The target is pantothenate kinase from Donghicola mangrovi: MSQVASSIGGLYAFDLGNSRFAFGLCTHEDLSGGPNAIRQFVRLFDKITPKPLATIDSILALPVLNSVLMPLDDMPEARLIARVPVPAHFAAAPRFRMGGGGLGPYWLVEGIGIEAEFVEGPVTEAEVAATPDIVDYGIAEIRQLYEFRLTPQRLFELNARLDALDQMMDAL

The starting binder is a nanobody, numbered sequentially: QVQLVETGGGLVQPGGSLRLSCTASGFSEDAYTDTWYRQAPGKQRELVAVIVNFNMRGNYTDSVRGRFTISRDNTKNMVYLQMNSLKPEDTAVYYCNVTHVKSWGQGTQVTVSS

Predicted complex (target, then binder):
Amino acid sequence: MSQVASSIGGLYAFDLGNSRFAFGLCTHEDLSGGPNAIRQFVRLFDKITPKPLATIDSILALPVLNSVLMPLDDMPEARLIARVPVPAHFAAAPRFRMGGGGLGPYWLVEGIGIEAEFVEGPVTEAEVAATPDIVDYGIAEIRQLYEFRLTPQRLFELNARLDALDQMMDAL
Amino acid sequence: QVQLVETGGGLVQPGGSLRLSCTASGFSEDAYTDTWYRQAPGKQRELVAVIVNFNMRGNYTDSVRGRFTISRDNTKNMVYLQMNSLKPEDTAVYYCNVTHVKSWGQGTQVTVSS
Repeated sequence: MSQVASSIGGLYAFDLGNSRFAFGLCTHEDLSGGPNAIRQFVRLFDKITPKPLATIDSILALPVLNSVLMPLDDMPEARLIARVPVPAHFAAAPRFRMGGGGLGPYWLVEGIGIEAEFVEGPVTEAEVAATPDIVDYGIAEIRQLYEFRLTPQRLFELNARLDALDQMMDAL
Repeated sequence: QVQLVETGGGLVQPGGSLRLSCTASGFSEDAYTDTWYRQAPGKQRELVAVIVNFNMRGNYTDSVRGRFTISRDNTKNMVYLQMNSLKPEDTAVYYCNVTHVKSWGQGTQVTVSS
């Protein structure tokens, strides 16, 4: 068991399968679970390429598709390709949505790790839908994000539709 | 994909207590539950409690705040709902879930009746 070097500023290539690759930048880490439970908050850029290569500046100029928590150290599909200073627009404490897919009430959490706090006061559904969720993603979930181009908004709407279908099925 | 198993429900008198347990397996291998929902007959499923796995802080709907406590045991990958001062209005099937998961377990029935 060793102390893990920080992943913040790490630019990663993700193997999506079928000669498809995506890129992500780790901007925050949760160290509160100790060396065996580190989680990374990664900004996943909105582009798929046929190779795990691109210039750093071209990657960092892309819009973000989604931002998600993931256990990078446990993901063989993720390969570190560079370390960069985190751009200032990613430095602010992240926010996460919490609550069922389409079922209220909802909460927002600001911060990561031990510093995370629930946001006080009322939150709107629009704010919640625009905010990344607070769940760890593995490679299968990341592949789905790219396959269906799931922004936080689209994922929120998808989950709400699935919950509505579940409710209909249960009412029988 | 994800398999959710809820246990600990039962029949209890008003003012009683129950402790519900939940495990999740199947997706991401290290997935963990972070929510409890309930559904009474003829009503929509409603969220009851959430837990932030970063620091184990919980939050609750107003109807259960002060009576219910969500907690997590990371060594067993289990989430719990301690339910005190139970009322007939708490009668429902209780479900655990992960915030974005689209599947549900069978749930566990809680019945509060004299």

Every structure and binding effect described here is computed, not measured.

## Mutant 1

The binder's D30 and A31, in CDR1, make no lasting target contact. Are D30R and A31D predicted to weaken binding?

No, to strengthen it, and this becomes the running best. R30 meets target P71 and D136 and forms a salt bridge with E141, while D31 stays free. Positive charge probably suits this acidic patch, though neither change is tested alone.

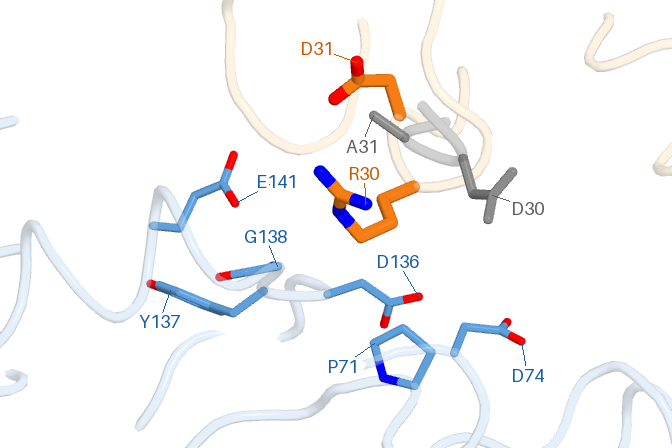
D30R and A31D with target P71, D136 and E141 (old side chains gray, new orange, target blue). Here and below, any dashes link polar atoms that lie close in one sampled model; the text counts only contacts that most of the models share.

## Mutant 2

In CDR2, N53 grazes target R39, F54 contacts a patch including L69 and F96, N55 hydrogen-bonds to the target backbone, and N59 rests on W107 and F118. Is the N53P, F54D, N55G, N59I mutant a predicted improvement on the running best?

No, a large step backward, with no reliable pose. Charge in a largely hydrophobic patch or an altered loop shape could be responsible.

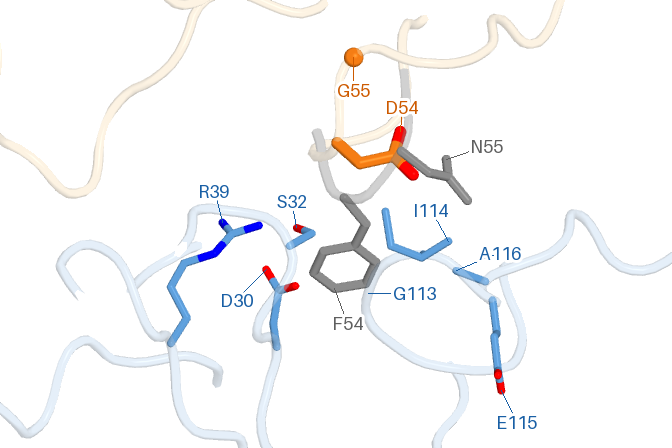
F54D and N55G, overlaid on the earlier pose, with target D30, I114 and A116.

## Mutant 3

The binder's R57 pairs with target E117, and H100, in CDR3, touches target V135. Do R57K and H100S hurt or help predicted binding?

They hurt. K57 keeps the salt bridge, but S100 hardly reaches V135. Lost packing may outweigh new contacts made by the binder's Y32.

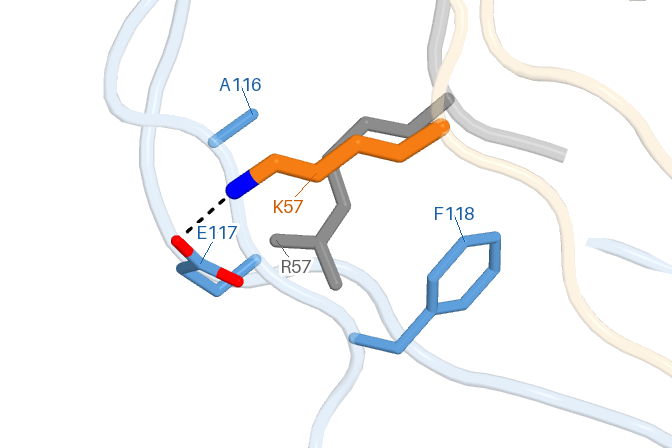
R57K with target A116, E117 and F118.

## Mutant 4

CDR2's V50, V52 and N59 together cover target M98, W107 and F118. If we introduce V50N, V52Y and N59Y, should we expect improvement?

No, expect a steep decline. The binder cannot be placed confidently; perhaps the tyrosines crowd this hydrophobic surface while N50 matches it poorly.

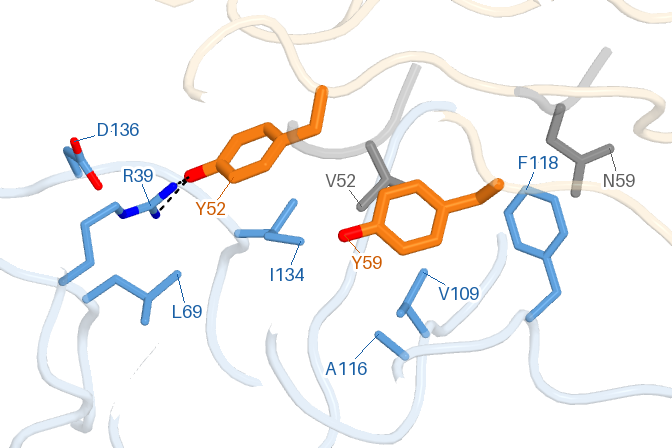
V52Y and N59Y with target V109, A116 and F118.

## Mutant 5

The binder's Y32 and N53 brush target R39, V50 sits against W107, and N55 bonds to the backbone of target I114 and A116. Do Y32F, V50F, N53W and N55Q weaken predicted binding?

Yes, greatly, and no dependable pose emerges. The enlarged CDR2 side chains may not fit.

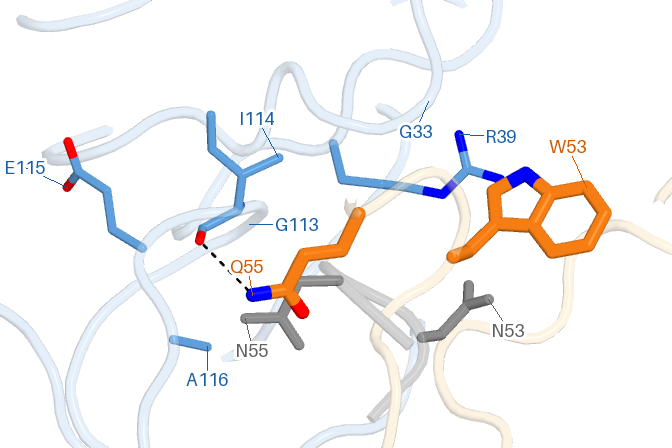
N55Q and N53W with target R39, I114 and A116.

## Mutant 6

The binder's N53 skims target R39, N59 lies on W107 and F118, and T99 touches V135. Is the N53T, N59V, T99Y mutant predicted to beat the running best?

No, it falls far behind. With the pose uncertain, contacts cannot explain why.

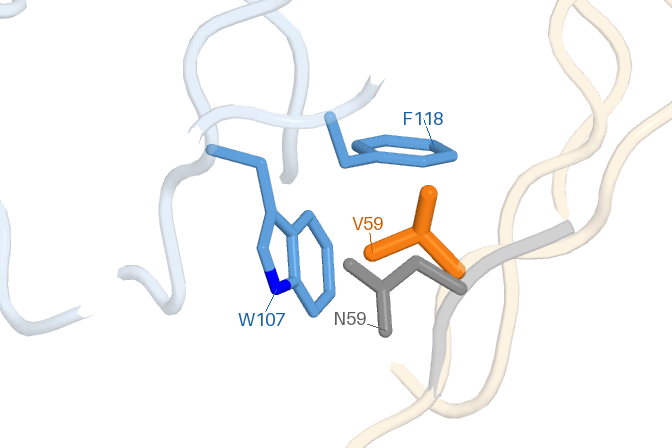
N59V, overlaid on the earlier pose, with target W107 and F118.

## Mutant 7

The binder's T33 has no stable partner, F54 makes broad contact, R57 pairs with target E117, and T99 meets V135. Do T33Y, F54A, R57K and T99N hurt or help modelled binding?

They help, and all are carried forward. The pose shifts: Y33 lies against target M98 and I134 and hydrogen-bonds to the G99 backbone, while binder R30 now pairs with target D30. A54 touches only G113; K57 and N99 keep their partners. The CDR1 gains plausibly offset losing the phenylalanine ring.

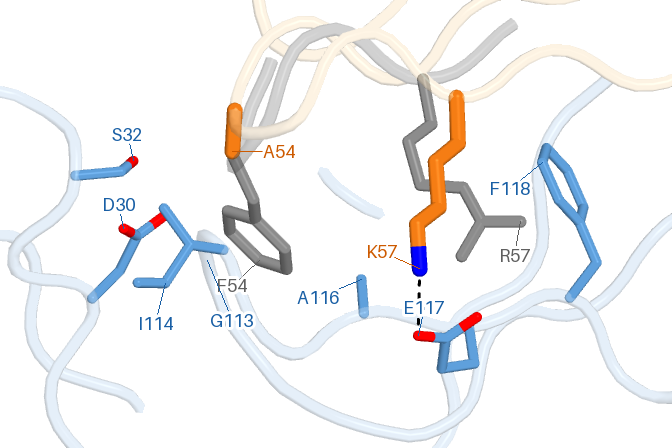
F54A and R57K with target G113 and E117.

## Mutant 8

The binder's Y33 engages target M98, G99 and I134, A54 touches G113, and N59 covers W107 and F118. Should we expect Y33R, A54Y and N59S to improve the binder?

No, expect a large decline, without a trustworthy pose. Tyrosine may not fit at 54 after the shift, and serine may cover the target's rings poorly.

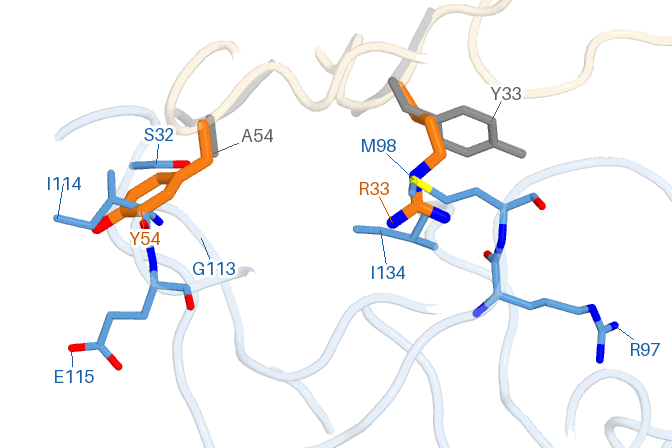
A54Y and Y33R, overlaid on the earlier pose, with target M98, G113 and I134.

## Mutant 9

The binder's R30 and K57 pair with target D30 and E117, while V50 contacts M98, W107 and F118, and A54 meets G113. Do R30L, V50H, A54P and K57R make predicted binding weaker?

Yes, much weaker. No pose is convincing, but removing a salt bridge and putting polar histidine on a hydrophobic surface are plausible costs.

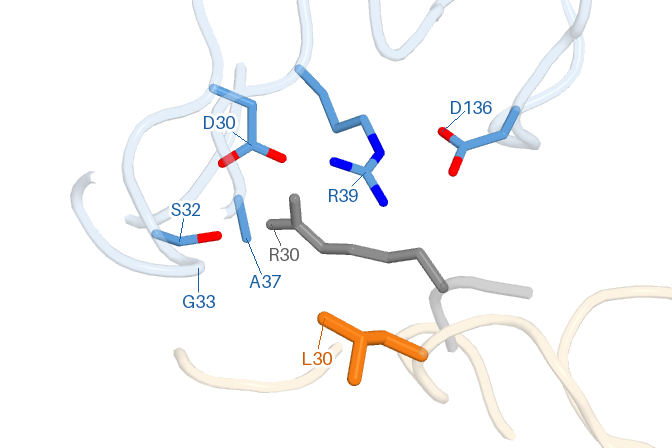
R30L, overlaid on the earlier pose, with target D30, A37 and R39.

## Mutant 10

The binder's R30 and K102 form salt bridges with target D30 and D163; Y33 and V52 share target M98. Is the R30Y, Y33I, V52L, K102Y mutant a predicted improvement?

No, a step backward. Y30 meets target A37 and R39, L52 reaches V109, and Y102 touches N159. That packing apparently cannot replace both salt bridges and Y33's hydrogen bond to target G99.

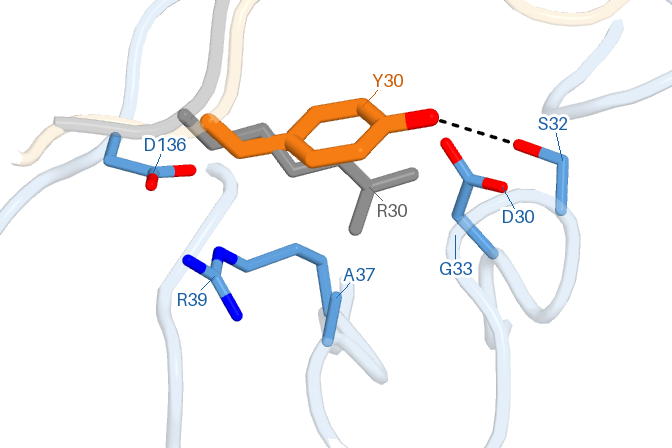
R30Y with target D30, A37 and R39.

## Mutant 11

The binder's R30, A54, K57 and N99 contact target D30, G113, E117 and V135, respectively. Do R30S, A54E, K57R and N99T hurt or help computed binding?

They hurt badly. S30 trades a salt bridge for hydrogen bonds, and E54 sits near target D30, probably repelling it. The binder's framework R45 also loses its salt bridges to target D166 and D170.

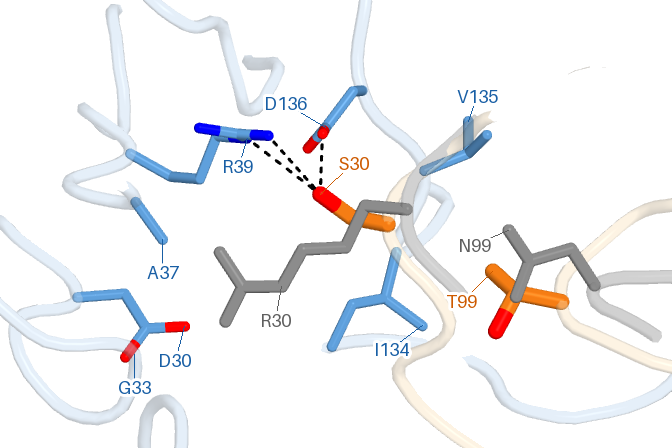
R30S and N99T with target R39, V135 and D136.

## Mutant 12

The binder's Y33 bonds to target G99, and K57 pairs with E117. If we introduce Y33K and K57L, should we expect improvement?

No, expect a decline. K33 gains a salt bridge to target D133, and L57 leans on E117 and F118. The lost backbone bond and E117 salt bridge seem to matter more.

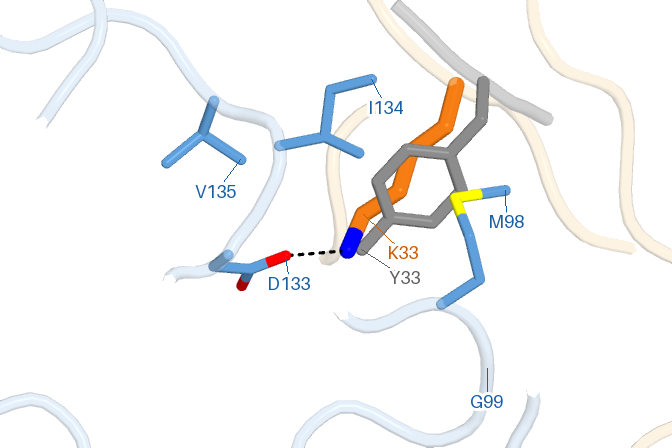
Y33K with target M98, G99 and D133.

## Mutant 13

The binder's V52 rests on target M98 and F118, and K102 pairs with D163. Do V52L and K102D weaken predicted binding?

No, it is about unchanged, and the running best stays. L52 adds contact with target V109 and A116, while D102 has no lasting partner. Better packing may cancel the lost salt bridge.

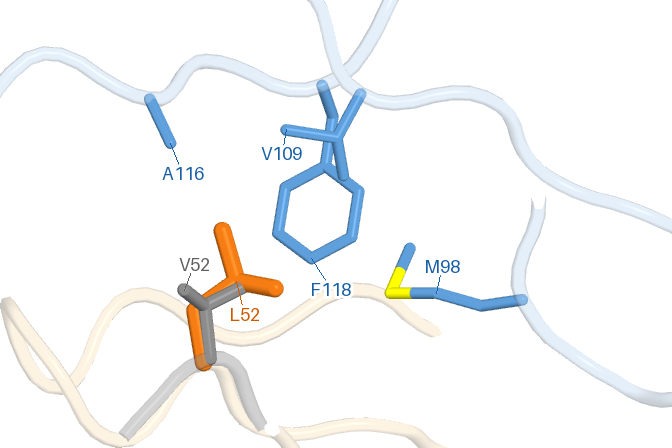
V52L with target M98, V109, A116 and F118.

## Mutant 14

The binder's Y32 contacts target L69 and I134 through D136, V52 meets M98 and F118, and H100 lies along G99, G100 and L103. Is the Y32R, V52L, H100S mutant predicted to improve on the running best?

Yes, and it takes over. R32 forms salt bridges with target D30 and D136, L52 contacts V109 and F118, and S100 makes little contact. Charge pairing is a likely contributor, despite target R39 nearby, though its effect is not isolated.

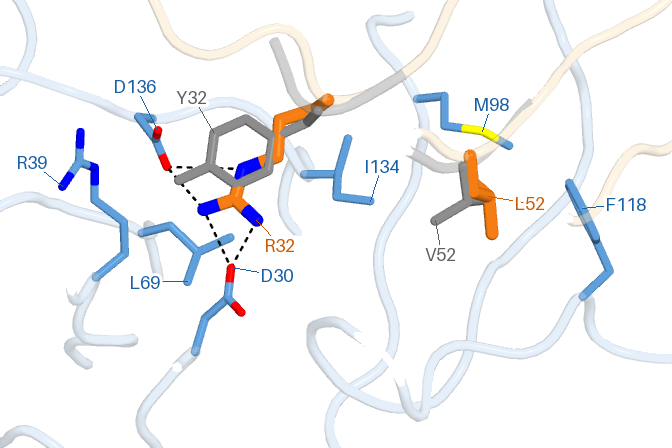
Y32R and V52L with target D30, F118 and D136.

## Mutant 15

The binder's R32 bridges target D30 and D136, N59 covers W107 and F118, and G58 and S100 only graze the surface. Do R32A, G58H, N59I and S100K hurt or help predicted binding?

They hurt greatly, leaving the pose unresolved. Removing arginine's charge while disturbing CDR2 may undermine both patches.

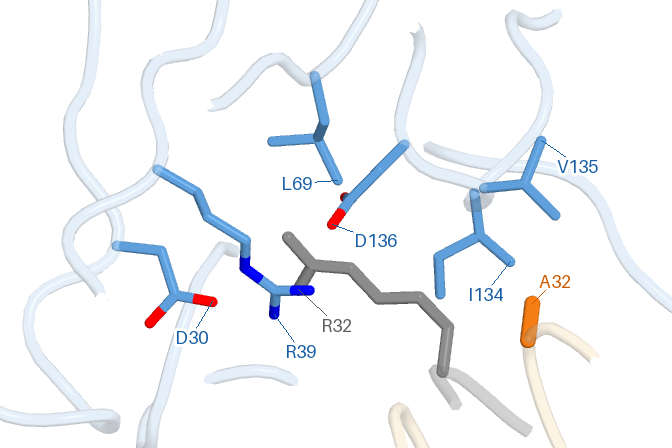
R32A with target D30, R39 and D136.

## Mutant 16

The binder's R32 and K102 pair with target aspartates, Y33 bonds to the M98 and G99 backbone, and L52 touches V109 and F118. Should we expect improvement from R32L, Y33F, L52V and K102H?

No, expect a sharp decline. All still touch the target, and H102 hydrogen-bonds to N159 and D163. The likely costs are the vanished salt bridges and the hydroxyl that F33 lacks.

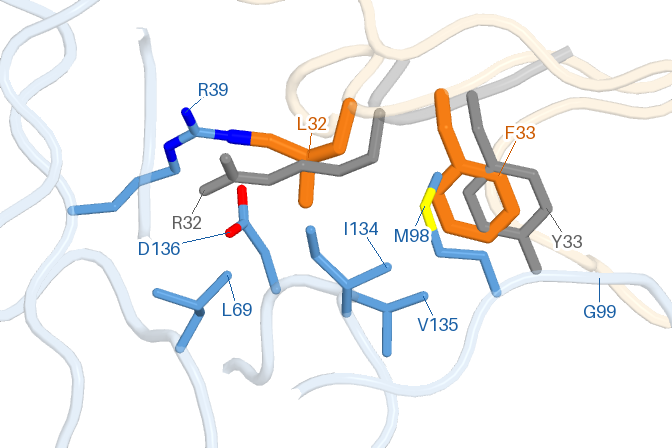
R32L and Y33F with target M98, G99 and D136.

## What the target wants

Mutant 14 is the overall best, predicted to be far better than the start: QVQLVETGGGLVQPGGSLRLSCTASGFSERDRYDTWYRQAPGKQRELVAVILNANMKGNYTDSVRGRFTISRDNTKNMVYLQMNSLKPEDTAVYYCNVNSVKSWGQGTQVTVSS

It carries D30R, A31D, Y32R, T33Y, V52L, F54A, R57K, T99N and H100S.

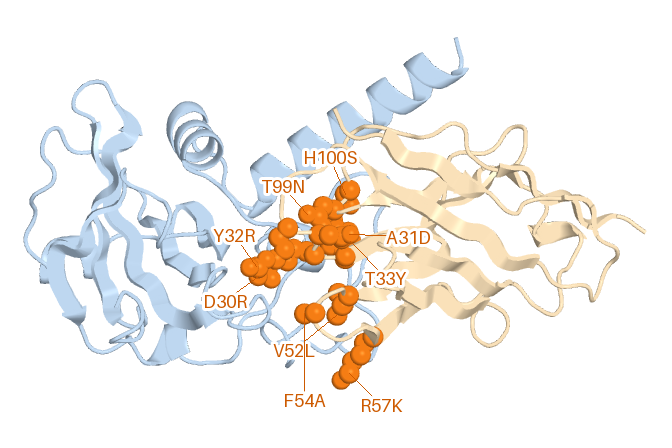
The final complex, target pale blue and binder pale orange, with changed side chains as orange spheres.

The predictions favor positive side chains facing the target's acids: arginines at binder positions 30 and 32 for target D30 and D136, R45 for D170, and a basic residue at 57 for E117. Binder K102 pairs with target D163 but seems more negotiable.

They also favor tyrosine at 33, which combines packing with bonds to the target backbone, and asparagine at 55 for further backbone bonds. Binder V50, valine or leucine at 52, and N59 cover the hydrophobic surface around target W107 and F118, while framework Y37, L47, T61 and W104 extend the packing along the target's L103 to W107 loop.

The predictions argue against an acid at 54, near target D30, and against replacing V50 or N59. Every mutant altering either of those two lacks a reliable pose, although each also carries other changes.